# Side-chain swaps in a minibinder against lipoate--protein ligase

The target was lipoate--protein ligase from a Desulfobacterales bacterium, possibly a single domain of it.

Target sequence: MQQRDKDEALQIKMDELKTLMMNDSWLYIRAGTKIVHEVHKARGGLIRADFEVREGRLGRVCLSGDFFYFPGKAVTRLESRLEGRPTEEAPTVLTQFYSEEGIEIPGIKVDDWMKVLDVRGR

Starting minibinder sequence: SEEEIRQAIEAVLAQEADATDVELIGLFRMFNEGGWTREQAQAMIARLEQLRAAAQRLFGLSQDPDLREDLSDIIFNAEELIKFLKRINQ

All structures and effects described here were predicted computationally, and none was tested by experiment.

## The binder's aromatic side chains

The first step combined F76H and F84K, and was predicted to destabilize the complex severely. On the binder's third helix, Phe76 had rested against the target's Arg43, Pro106 and Gly107, and Phe84 against its Glu104. The variant could not be placed reliably on the target. Making both side chains more polar may have removed useful packing, but neither swap could be blamed alone.

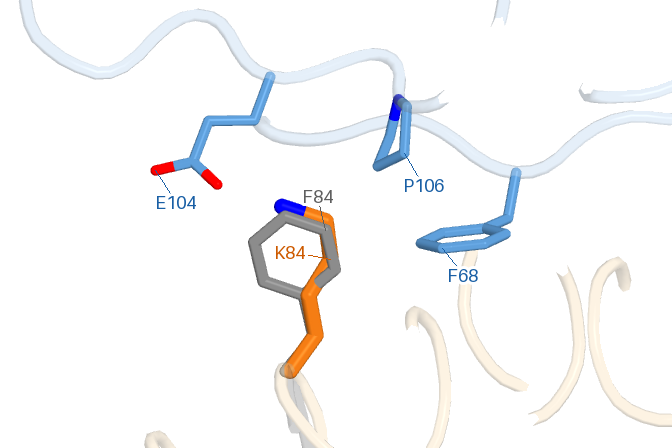
F84K overlaid on the earlier pose, with the old side chain in gray, the new one in orange, and target residues Phe68, Glu104 and Pro106 in blue. Throughout, dashed lines are the polar contacts of just the one model drawn; the text follows the consensus of the predictions, so the two can differ.

The second step, again from the starting design, made F28Y and L81W, and the modelled interaction became much weaker. The binder's Phe28, on the first helix, had touched target Phe67 and Phe68, while its Leu81 met Phe68 from the third helix. No dependable pose emerged. Both replacements were larger, so crowding around that shared target ring was a plausible cause.

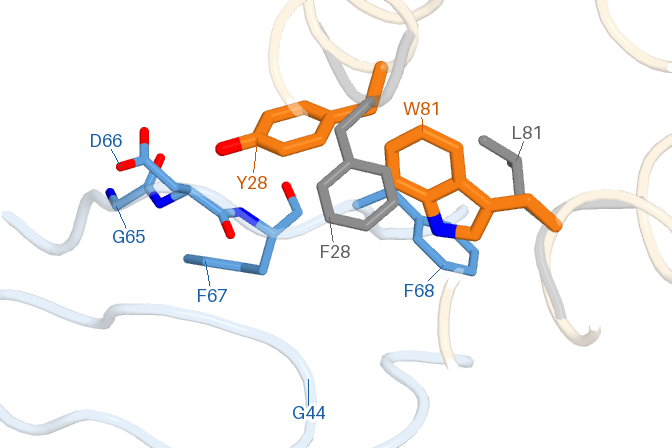
F28Y and L81W overlaid on the earlier pose, near target Asp66, Phe67 and Phe68.

With F28S and N32W, the third step gave what was expected to be a far weaker binder. The binder's Asn32 had hydrogen-bonded to the backbone of target Phe67 and Tyr69, an arrangement suited to a small amide and hard to reproduce with a bulky indole. Serine at binder position 28 also offered little surface in place of a ring. Either loss may explain why the variant's position was uncertain.

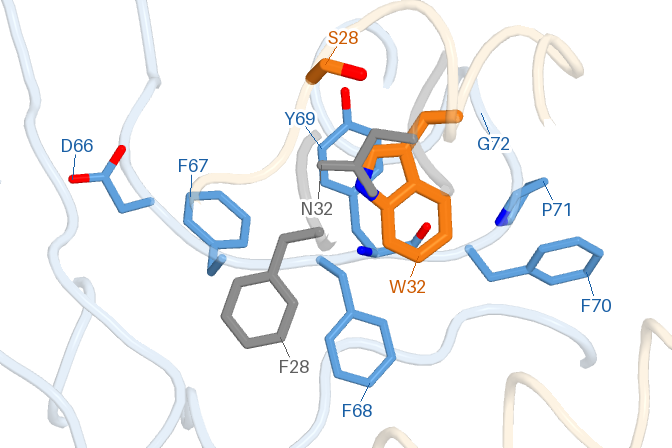
N32W and F28S superimposed on the earlier pose, beside the target stretch from Asp66 to Gly72.

The fourth step introduced F31A and F84A, which were predicted to destabilize the complex greatly. The binder's Phe31 had lain against target Phe68 and Phe70, and its Phe84 against target Glu104. Alanine was probably too short to fill these spaces, although there was no trustworthy pose in which to check.

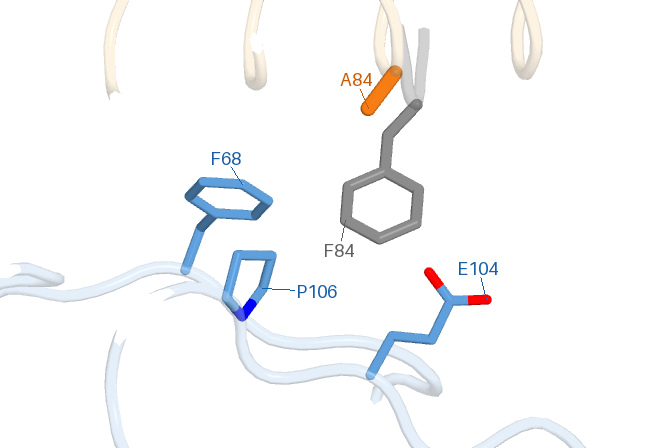
F84A overlaid on the earlier pose, with target Phe68, Glu104 and Pro106.

In the fifth step, I25L and F31Y made the modelled interaction much weaker. Binder Leu25 touched target Asp66 as isoleucine had, but binder Tyr31 kept the contact with target Phe68 while losing Phe70. The binder also shifted, and its Asp70 lost a salt bridge to target Lys41. The added hydroxyl may have fitted poorly among the target's rings, though the altered branching at position 25 could also have contributed.

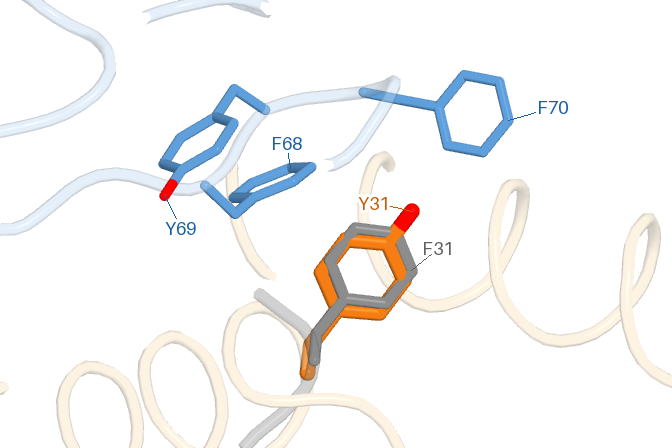
F31Y beside target Phe68, Tyr69 and Phe70.

## Binder position 84 and the surface around target Glu104

The sixth step paired F84K with R87N, and the result was expected to be a far weaker binder. The binder's Phe84 and Arg87 had both engaged target Glu104, the latter through a salt bridge. The variant adopted a different pose, in which Lys84 lay against target Phe68 and Asn87 had no lasting partner. Placing a lysine near the glutamate thus did not recreate the lost charge pair.

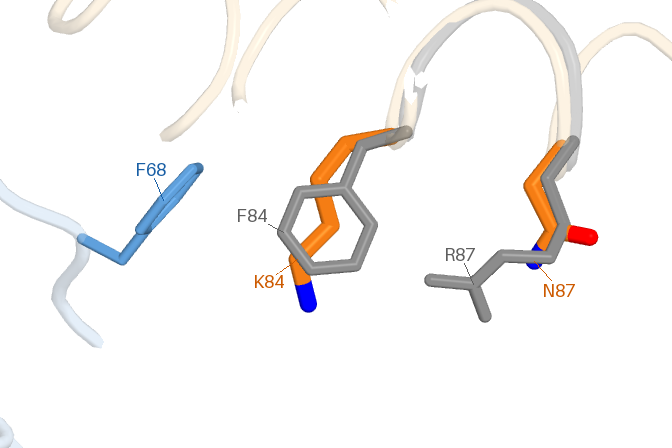
F84K and R87N near target Phe68, with the earlier binder superimposed on the new pose.

The seventh step tried D73F and F84R, and a large destabilization of the complex was predicted. Binder Asp73 had lain alongside target Arg43 and formed a salt bridge with it, which an uncharged phenylalanine could not do. Arginine meanwhile put a charge where the binder had offered a nonpolar ring. The new contacts could not be determined, and both changes remained possible causes.

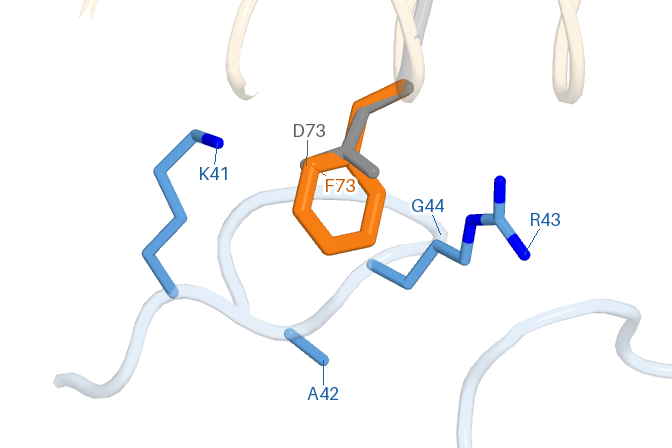
D73F overlaid on the earlier pose, near target Lys41, Arg43 and Gly44.

After N32M and F84K in the eighth step, the modelled interaction was much weaker. Methionine lacked the amide through which binder Asn32 had bonded to the target backbone, and lysine again replaced the ring next to target Glu104. No reliable placement was found. Since F84K had accompanied other large losses, the cost of N32M itself was unclear.

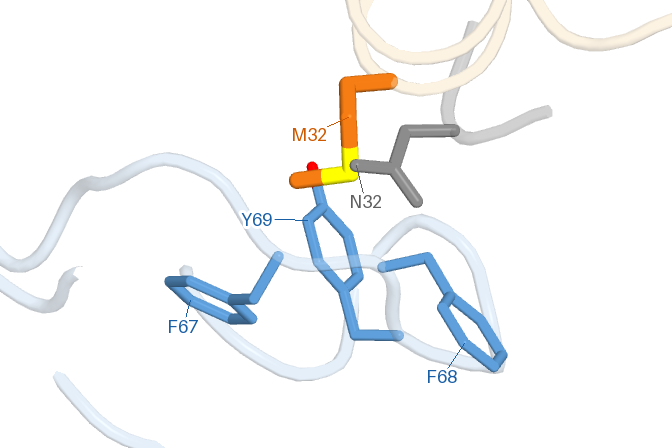
N32M superimposed on the earlier pose, with target Phe67, Phe68 and Tyr69.

The ninth step made F84M and K86R, which were predicted to stabilize the complex. Where binder Phe84 had touched only Glu104 on the target, Met84 also reached Phe68, Phe70 and Pro106. A flexible, nonpolar chain could plausibly follow this surface better than a rigid ring. Binder Glu80 lost its contact with target Phe68, and position 86 had no persistent target partner before or after. Methionine was therefore the likelier source of the gain, though it was not tested alone. Both swaps were carried forward in the best design so far.

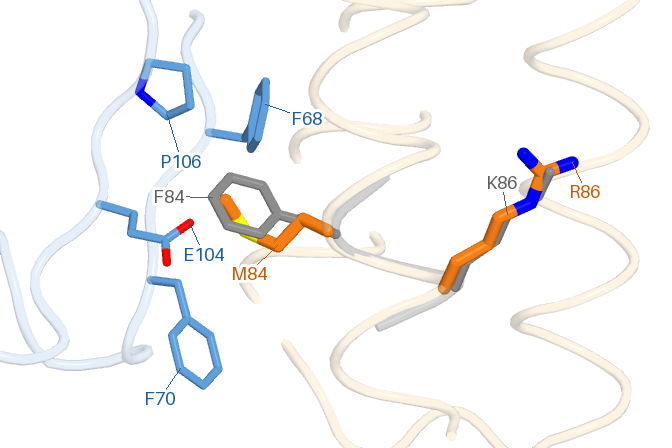
F84M and K86R, with target Phe68, Phe70, Glu104 and Pro106.

## The target's aromatic loop

Applied to this new background, N32W and D73E were expected to give a much weaker binder in the tenth step. Tryptophan again removed the binder amide that bonded to the backbone of target Phe67 and Tyr69. Glutamate preserved the charge facing target Arg43, but its extra length may have spoiled the geometry. Without a credible pose, both explanations remained inferences.

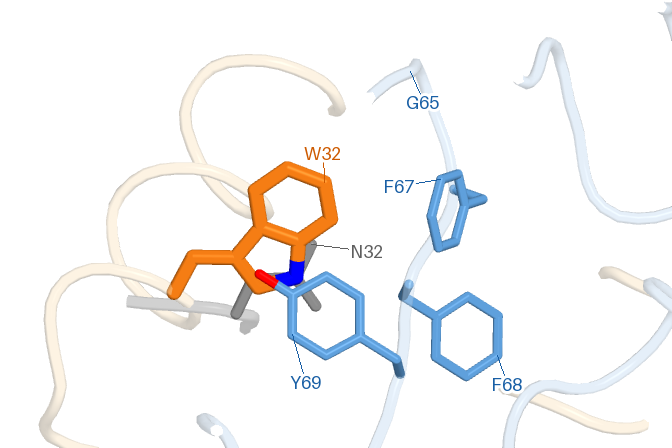
N32W overlaid on the earlier pose, beside target Phe67, Phe68 and Tyr69.

The eleventh step, M84Y with I88L, weakened the modelled interaction sharply. In the best design so far, Met84 and Ile88 both touched target Phe70, with the methionine also spanning target Phe68, Glu104 and Pro106. The variant had no well-defined position. A rigid tyrosine ring and a differently branched neighbor may have matched this patch less closely.

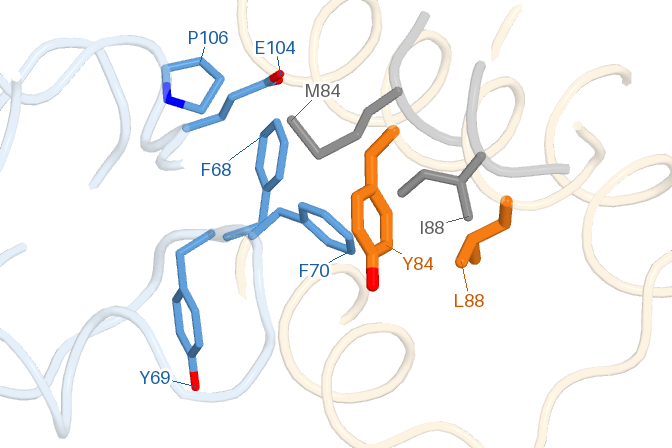
M84Y and I88L superimposed on the earlier pose, near target Phe68, Phe70, Glu104 and Pro106.

The twelfth step combined M84A with I88L and was predicted to destabilize the complex heavily. The binder shifted, so that Ala84 only grazed target Leu10, while Leu88 met target Lys6 and Leu10. Also lost were the salt bridge from binder Arg29 to target Asp66, the contact of binder Phe31 with target Phe70, and the hydrogen bond from binder Ser72 to target Arg43. Met84 may have helped to seat the helix, but I88L was common to this step and the previous one and could have harmed both.

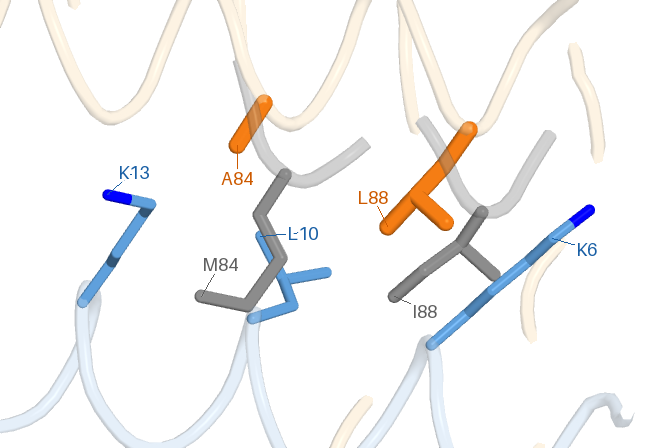
M84A and I88L near target Lys6, Leu10 and Lys13, with the earlier binder overlaid on the new pose.

The thirteenth step introduced F31R and E80Q, yielding a design expected to be a far weaker binder. Arginine put a charge where binder Phe31 had met the nonpolar rings of target Phe68 and Phe70. Glutamine kept roughly the shape of binder Glu80, which had rested on target Pro106. F31R seemed chemically the more disruptive swap, but the pose was too uncertain to confirm this.

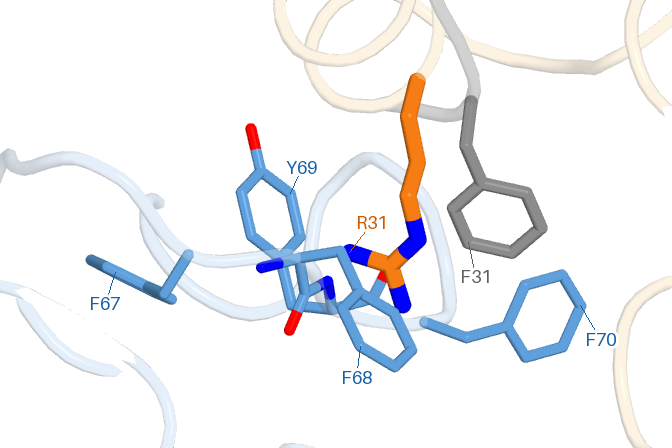
F31R overlaid on the earlier pose, beside the target loop from Phe67 to Phe70.

## The polar surface around target Lys41, Arg43 and Asp66

In the fourteenth step, F28K and E33K made the modelled interaction stronger. Binder Phe28 had by then been lying against target Asp66, Phe67 and Phe68. Lys28 retained the contacts with both phenylalanines and added hydrogen bonds to the backbone of target Gly44 and Asp66. Its hydrocarbon stem apparently stood in for the ring while its amino group reached backbone oxygens, a combination that neither the short serine nor the rigid tyrosine was likely to match.

Binder Arg29 lost its salt bridge to target Asp66, and position 33 made no consistent target contact in either form. The contacts pointed to Lys28, although a contribution from the charge reversal at position 33 could not be excluded. Both swaps joined the best design so far.

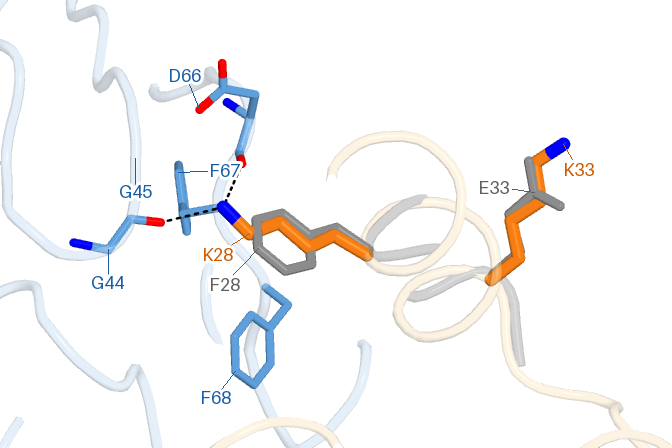
F28K and E33K, with target Gly44, Asp66, Phe67 and Phe68.

The fifteenth step made D73G and R87E, which were predicted to destabilize the complex severely. Both binder residues had formed salt bridges, Asp73 with target Arg43 and Arg87 with target Glu104. Glycine removed one charged side chain and may have loosened the helix, while glutamate would have faced a like charge. The variant could not be positioned with any certainty.

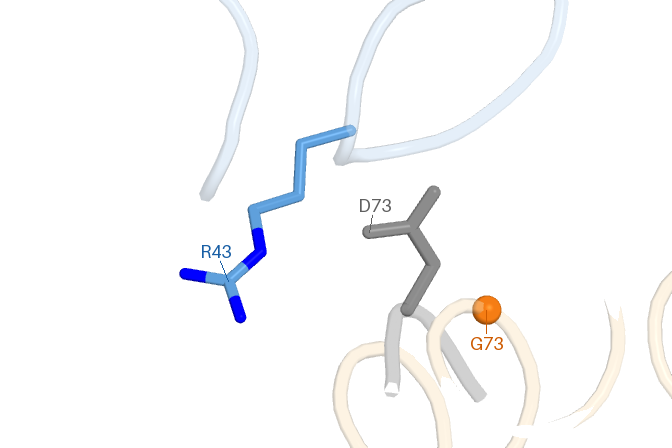
D73G superimposed on the earlier pose, beside target Arg43.

With D21E and Q56E, the sixteenth step left the modelled interaction essentially unchanged. Binder Asp21 had lacked a stable target partner, whereas the longer Glu21 formed a salt bridge with target Lys41. Position 56, on the binder's second helix, had no regular contact either way. The contacts did not explain why the added bridge brought no gain, and neither swap was kept.

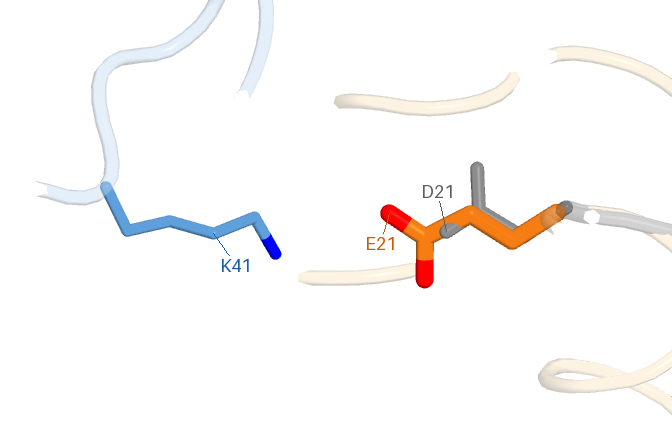
D21E beside target Lys41.

## The interface as a whole

The best design overall came from the fourteenth step. It carried F28K, E33K, F84M and K86R, had a confidently predicted interface, and was expected to be a much stronger binder than the starting design.

Final sequence: SEEEIRQAIEAVLAQEADATDVELIGLKRMFNKGGWTREQAQAMIARLEQLRAAAQRLFGLSQDPDLREDLSDIIFNAEELIKMLRRINQ

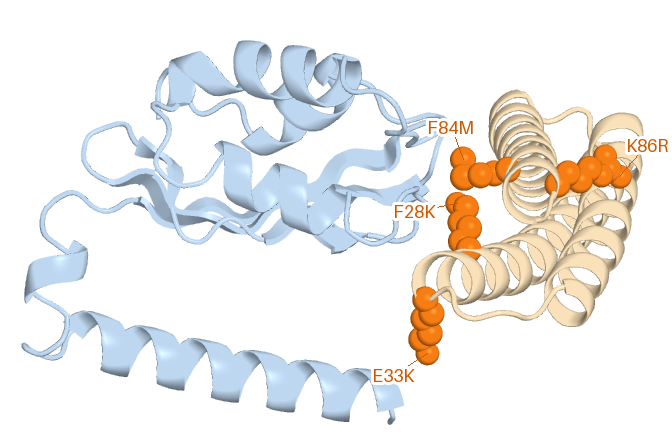
The whole final complex, with the target in pale blue, the binder in pale orange, and side chains that differ from the start as orange spheres.

The predictions favored a binder whose first and third helices covered target Phe68, Phe70 and Pro106 with largely nonpolar side chains. These included phenylalanine at binder positions 31 and 76, leucine at 81, isoleucine at 88 and a flexible methionine at 84. They also favored hydrogen bonds to the target's loop backbone, from a long lysine at 28 and a compact asparagine at 32, alongside Asn77, which was never varied. Around these, binder Asp70, Asp73 and Arg87 paired with target Lys41, Arg43 and Glu104, respectively, and binder Ser72 hydrogen-bonded to target Arg43.

The predictions disfavored designs that replaced the binder's Phe31 or Asn32, altered its salt-bridging residues at 73 and 87, enlarged Leu81, or put alanine, tyrosine or a positive charge at 84. Designs with histidine at 76 or leucine at 88 also fared poorly. Because every swap was made with a partner, these preferences were best supported where they recurred across different pairs.